# Fitting a minibinder to a bacterial HIRAN domain

The starting design was an 89-residue minibinder, modelled with its second and third helices lying against a bacterial HIRAN domain-containing protein.

Target sequence: MKVKSIITKVRGVKQPHIQENVKVFACKDIGSFALVREPNNPHDPNAIAVRLGKLPLGYVPREIAKDLAPEMDQGKNYMAFFEKRNESPCHDTVGFTIRIEEADANPLIRKIK

Starting binder: MSRAAREFLRSRSRARKLRRLLERAKKALEKRKAEQRNQAYYELKSLVDGFLFYLDRRPNSPEMEKYFEENAEELARKAREVLEEEERQ

This is the structural model for those sequences.
């Protein structure tokens, strides 16, 4: 039911303009990224963009977006947190992994502790 | 690329003043309690961190330059609001 956190690779990072942004900003120094609904995306009505402000960094994978998009459309807020930069000496393309968490949640666990 | 956007970050004085303002705002944001860390908090923090990161590295990207030039004044305004709120508390 409630997911404490979701760890996933960001998809759609190979497009040149997105790859340029990822190479610069997908690092621990940034730390977090906005998750923005794109209900009019012609490829996926559940699309959730990963962004720094308005700079695109890629997309939440389709299977995860299918579950999260209805919740976001109902007013739940999610953020992406930087987890890991994905590089390979075999490829010039850079990717990254994020941790998705509900942003406005007031963790009951903290108050109990 | 607008001349106003380029002029803002090409001025060493304006860029240095903005950097100092954003560093102060960054420290103030890091002091916020966990219950104050809503979506708006993380969106602003990531922009502050991203802008500071951009200012330090100035990557050769016309798209990034345009974005940060066009949004520098709005981010400065938001940063000042953070500092004013901290002073009231």

On the binder's helix 2, Q39, Y42 and E43 gathered around the target's M79, while F53 rested against the target's V24, C27, D29 and I30. On helix 3, M64, Y67 and F68 covered a largely nonpolar patch around the target's F25 and L55. Between the helices, the binder's S61 made a hydrogen bond to the target's E20.

Every structure and verdict here comes from computation, and none from a measured affinity. Each candidate was built on the incumbent, the best design so far, and compared with it.

## Helix 3 and the nonpolar patch

The first candidate combined N38→S, Y41→E and Y67→H, and was predicted to bind more weakly. The binder's N38 had only grazed the target, and Y41 had no steady contact. H67 kept the tyrosine's contacts with the target's K54 and L55 and added G53, while the binder's S61 stopped packing against the target's E20. A smaller, more polar ring may cover leucine less well, but the three substitutions could not be separated.

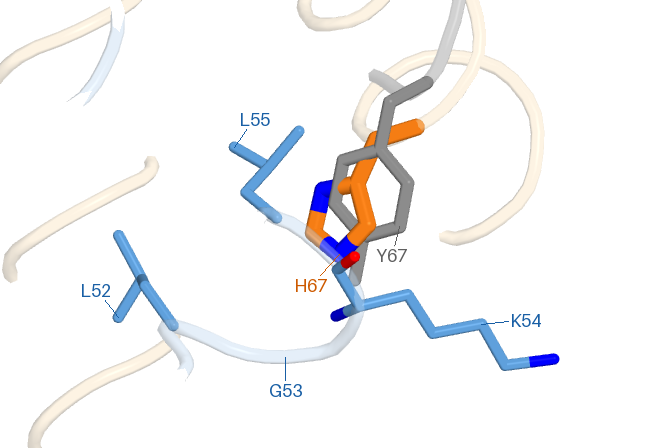
Y67→H beside the target's L52, G53, K54 and L55, with the old side chain in gray, the new one in orange and target residues in blue. Throughout, dashed lines are the polar contacts of just the one model drawn; a bond that most other predictions lack is treated as absent in the text.

With S46→M, P59→M and Y67→S, predicted binding was far worse. No reliable pose emerged, so there were no new contacts to read. The candidate had given up a proline against the target's V24 and a ring against its K54 and L55, and had added bulk where S46 skimmed its I30, S32 and L52. Any of these could have mattered.

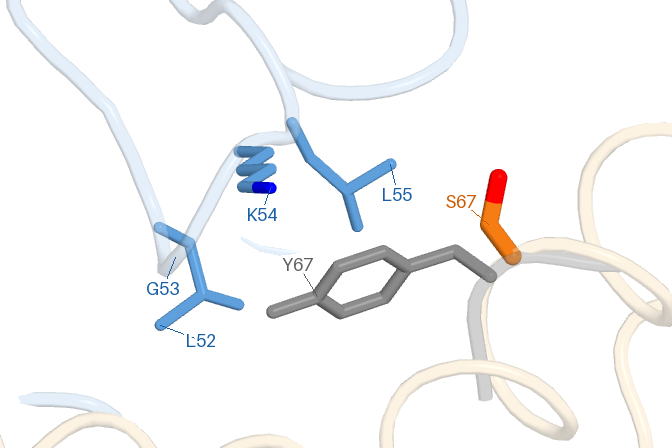
Y67→S laid onto the earlier design's pose, near the target's L52, G53, K54 and L55.

S46→Y, F53→M and Y67→M together were also predicted to bind far more weakly. Again the binder could not be placed with confidence. Methionine is hydrophobic but lacks the flat face of the two rings it replaced, and tyrosine may have been too large for the serine's space.

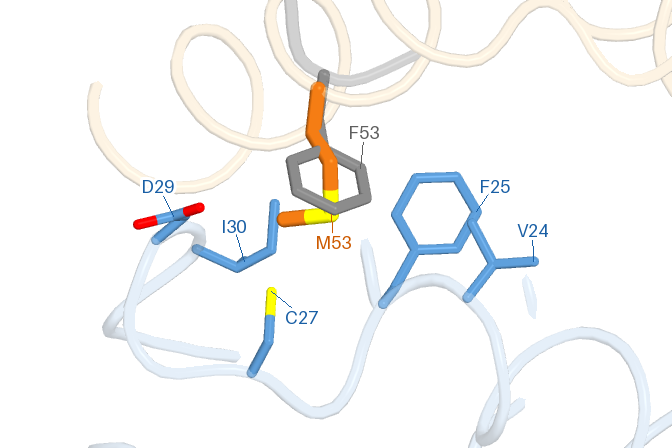
F53→M laid onto the earlier design's pose, with the target's V24, F25, C27, D29 and I30.

The next candidate carried F53→M, P59→V and E63→R, and its predicted binding was much worse. The binder's E63 had sat near the like-charged target residue E20, and R63 turned that into a salt bridge, adding a hydrogen bond to the target's N21. But the whole binder sat differently. M53 lay on the target's D29, I30 and G31, and neither it nor V59 retained the old contact with V24. An attractive new charge pair did not guarantee a better interface.

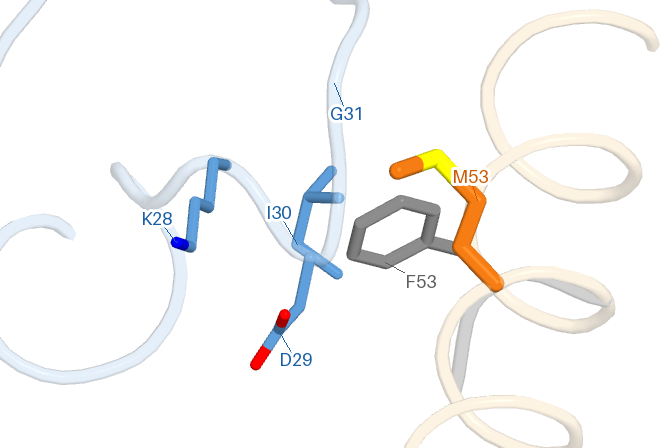
F53→M with the old binder laid onto the new pose, beside the target's K28, D29, I30 and G31.

M64→W alone was predicted to bind far more weakly. The methionine had stretched across the target's E20, N21, V24 and F25, whereas the tryptophan touched F25 and L55. The pose shifted, and despite a new salt bridge from the binder's R57 to the target's D29, S61 lost its hydrogen bond and D49 left the target's I30. A flexible chain probably follows this target helix better than a broad, rigid ring.

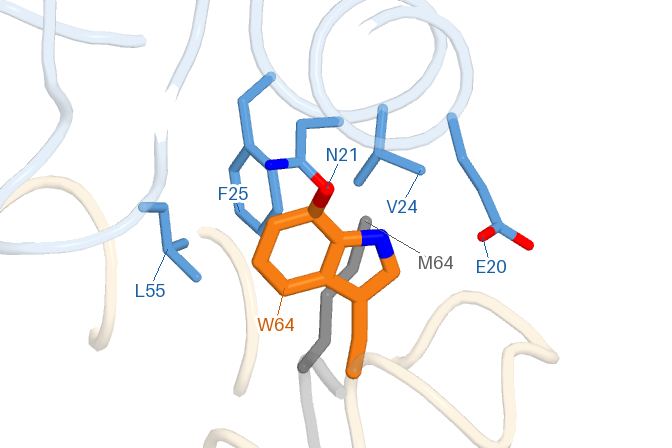
M64→W among the target's E20, N21, V24, F25 and L55.

## Helix 2 and the loop leading into it

For A34→L, the prediction was much weaker binding. The alanine, in the binder's loop before helix 2, had no steady target contact. The leucine just brushed the target's D104, yet the binder adopted a different pose. The contacts did not explain so large an effect.

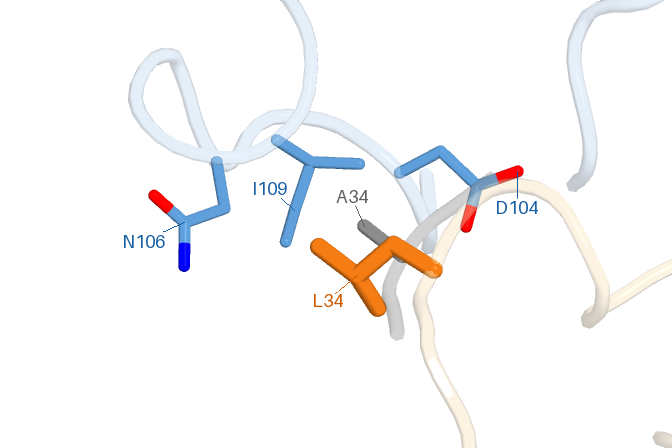
A34→L with the old binder laid onto the new pose, near the target's D104, N106 and I109.

A candidate with Q39→V, G50→A and F53→R was predicted to bind more tightly, and became the incumbent. R53 formed a salt bridge with the target's D29 and a hydrogen bond to the backbone of V24, while packing against V24, F25 and C27. Arginine plausibly suits this spot because its chain can lie on nonpolar groups while its tip pairs with an acid that phenylalanine could only touch.

V39 traded the glutamine's hydrogen bond to the target's N77 for packing against A103 and A105, and A50 settled against the target's F25 and L52. The pose shifted, with the binder's residues 37 to 39 hydrogen bonding to the target backbone at D104 and N106. This candidate alone could not show which substitution helped.

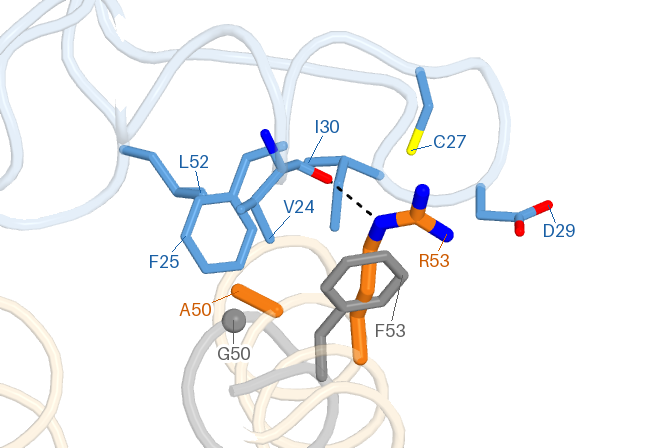
F53→R and G50→A with the target's V24, F25, C27, D29, I30 and L52.

A50→G, which restored the original glycine, was predicted to bind better still. The glycine made only glancing contact with the target's F25, I30 and L52, and the hydrogen bonds from binder residues 37 to 39 disappeared. The binder's Y67, however, gained one to the backbone of the target's K54. Alanine usually favors a helix more than glycine does, but here even a methyl group may have kept the helices from seating well. This became the incumbent, carrying V39 and R53 forward.

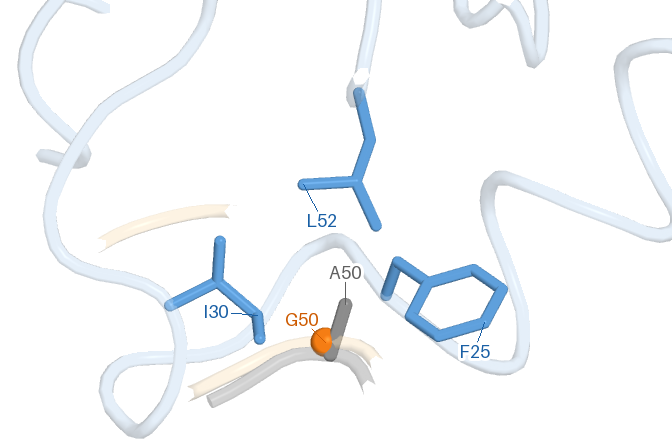
A50→G opposite the target's F25, I30 and L52.

R53→Q was predicted to bind far worse. The salt bridge to the target's D29 and the hydrogen bond to V24 were gone. In a different pose, the glutamine bonded to the backbone of the target's K28 and lay against D29 and I30. Polarity alone was apparently not enough, which suggested that arginine's charge and reach both mattered.

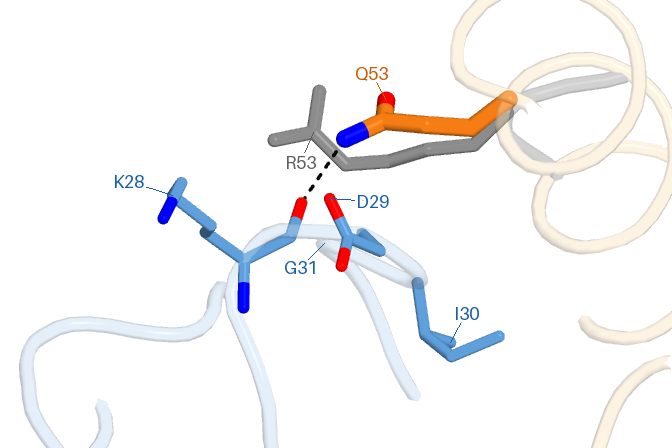
R53→Q with the old binder laid onto the new pose, beside the target's K28, D29, I30 and G31.

Predicted binding weakened with V39→L. In the incumbent, the valine nestled against the target's N77 and A103. The leucine left that site as the pose shifted, and only skimmed the target's V36 and R51, although the binder's L47 gained contact with the target's G53. Since both side chains are hydrophobic, the difference probably lay in size and shape.

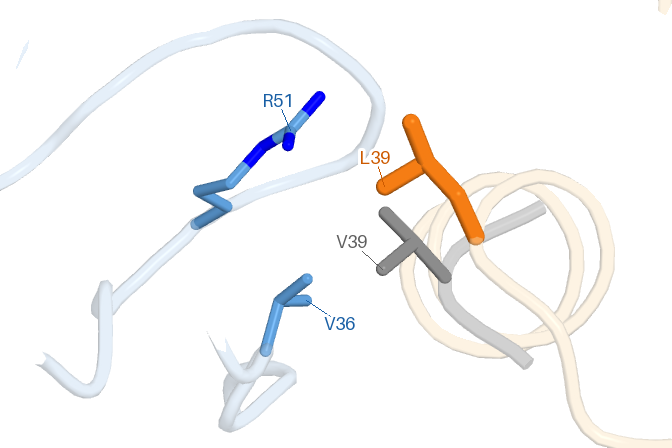
V39→L with the old binder laid onto the new pose, near the target's V36 and R51.

A40→L left predicted binding about the same. Neither side chain made steady contact with the target, so the added hydrophobic surface apparently had nothing to cover. The incumbent kept its alanine.

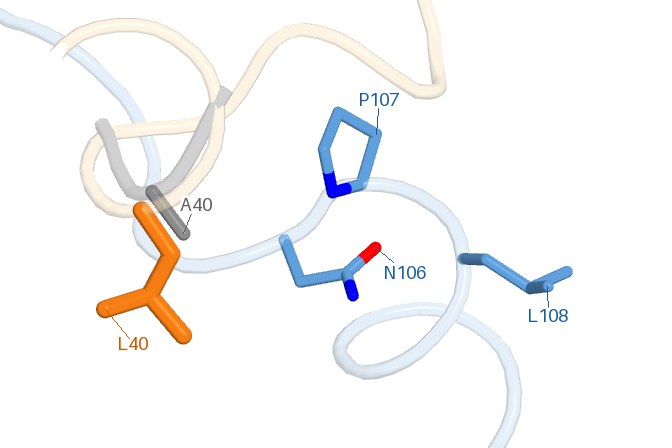
A40→L shown with the target's N106, P107 and L108.

The candidate combining E43→Y, S61→R and R88→D was predicted to bind much more weakly. The binder took a different pose, in which Y43 packed against the target's R51, G53 and K54 and hydrogen bonded to R51, where the incumbent's E43 had no steady partner. R61 gave up the serine's bond to the target's E20 for bonds to the backbone of K23 and V24, and came near the target's like-charged R85. Binder position 88 had no steady contact either way. The blame could not be assigned to one substitution.

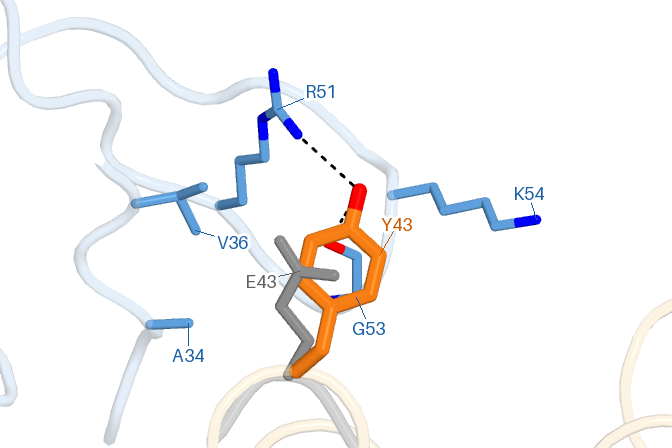
E43→Y with the old binder laid onto the new pose, alongside the target's A34, V36, R51, G53 and K54.

D49→E gave far weaker predicted binding. The aspartate had packed against the target's I30, while the glutamate hydrogen bonded to the target's S32 in a different pose. The charge was unchanged, so the extra methylene may have been enough to spoil a close fit.

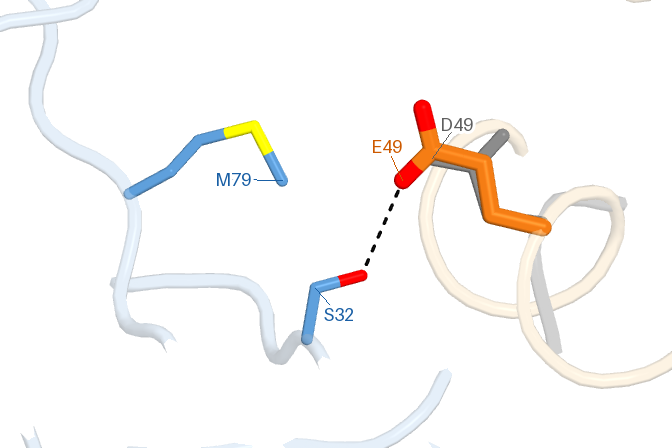
D49→E with the old binder laid onto the new pose, near the target's S32 and M79.

## Aromatic residues around the target's F25 and M79

F68→W was predicted to bind worse. The tryptophan kept the phenylalanine's contacts with the target's F25 and L55 and also reached L52. Farther off, the binder's R37 gained a salt bridge to the target's E101, and R37 and N38 regained their bonds to the target backbone. These gains did not explain the decline, though the larger ring may have crowded the patch.

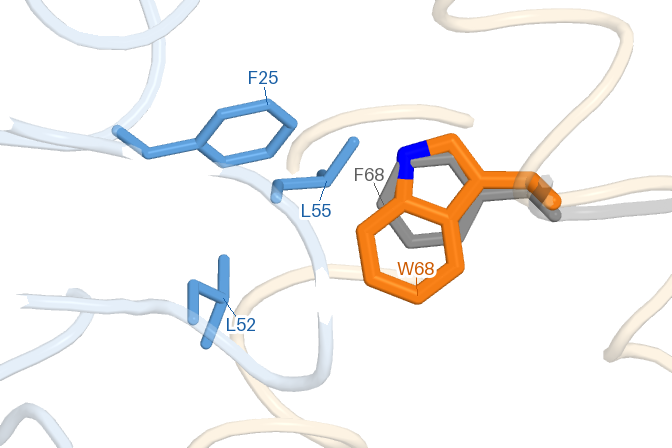
F68→W against the target's F25, L52 and L55.

Together, V39→L, Y42→W and Y54→D were predicted to bind far more weakly. No dependable pose was found. In the incumbent, Y42 lay on the target's M79 and F81, and Y54 on its F25. The leucine had already been unfavorable alone, and enlarging one ring while replacing the other with a charge may have compounded the problem.

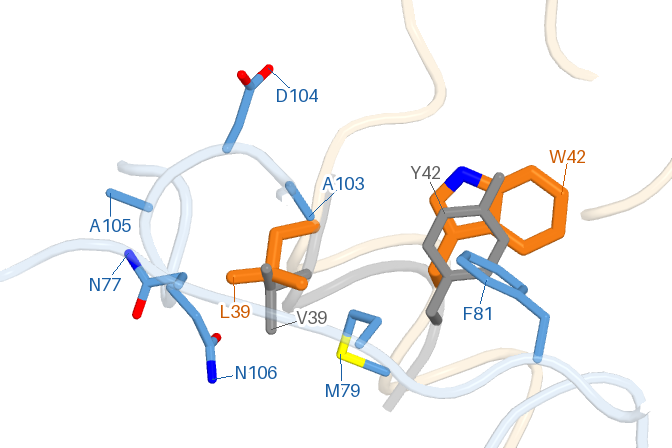
Y42→W and V39→L laid onto the earlier design's pose, with the target's N77, M79, F81 and A103 to N106.

With R53→F, Y54→D and S61→K, the prediction was much worse binding. The model offered no convincing placement. The substitutions removed the arginine that paired with the target's D29, the ring on its F25 and the serine that bonded to its E20. This candidate shared Y54→D with the previous one, which cast suspicion on an acid beside the target's F25 without isolating it.

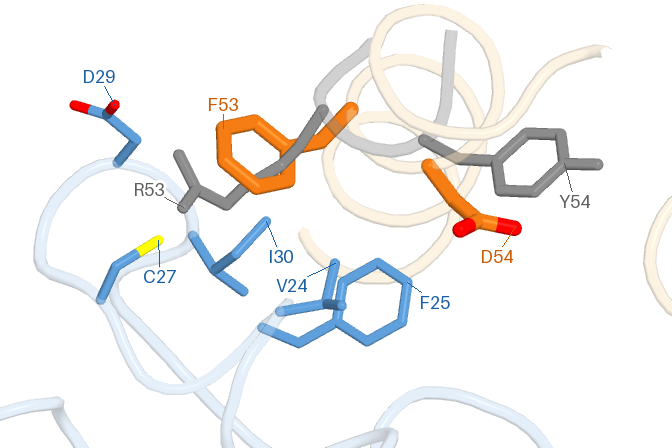
R53→F and Y54→D with the target's V24, F25, C27, D29 and I30.

## What the target asks of a binder

The best design was the one produced by A50→G, differing from the start only by Q39→V and F53→R. It was predicted to bind far more tightly than the starting design, with a confidently modelled interface.

Final binder: MSRAAREFLRSRSRARKLRRLLERAKKALEKRKAEQRNVAYYELKSLVDGFLRYLDRRPNSPEMEKYFEENAEELARKAREVLEEEERQ

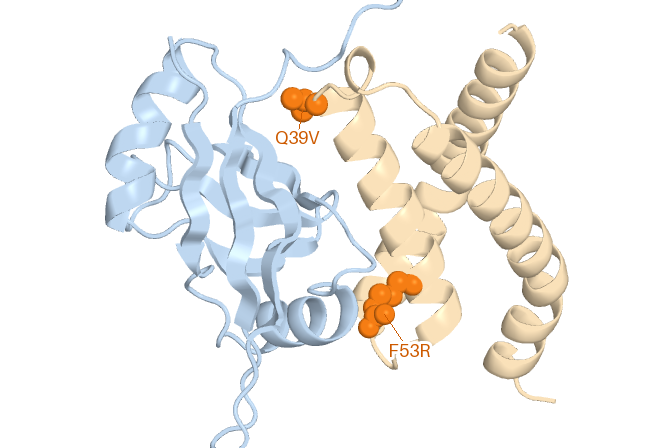
The final complex, with the target in pale blue, the binder in pale orange and the side chains that differ from the start as orange spheres.

The predictions favored arginine at binder position 53, reaching the target's D29 and the backbone of V24, and a compact valine at 39 against the target's N77 and A103. They preferred glycine to alanine at 50 and the shorter acid at 49. On helix 3, they favored flexible methionine at 64 along the target's E20 to F25, and phenylalanine at 68 against its F25 and L55.

The binder's Y42, Y54 and Y67 supplied rings for the target's M79, F25 and L55 respectively, while P59 covered its V24 and S61 bonded to its E20. These were changed only in combinations, so the case for each was less direct.

Above all, the predictions argued against extra bulk in an already close fit: leucine at 39, glutamate at 49, or tryptophan at 64 or 68. They favored side chains sized to preserve the pose, with nonpolar cover around the target's F25 and a long, positively charged partner for its D29.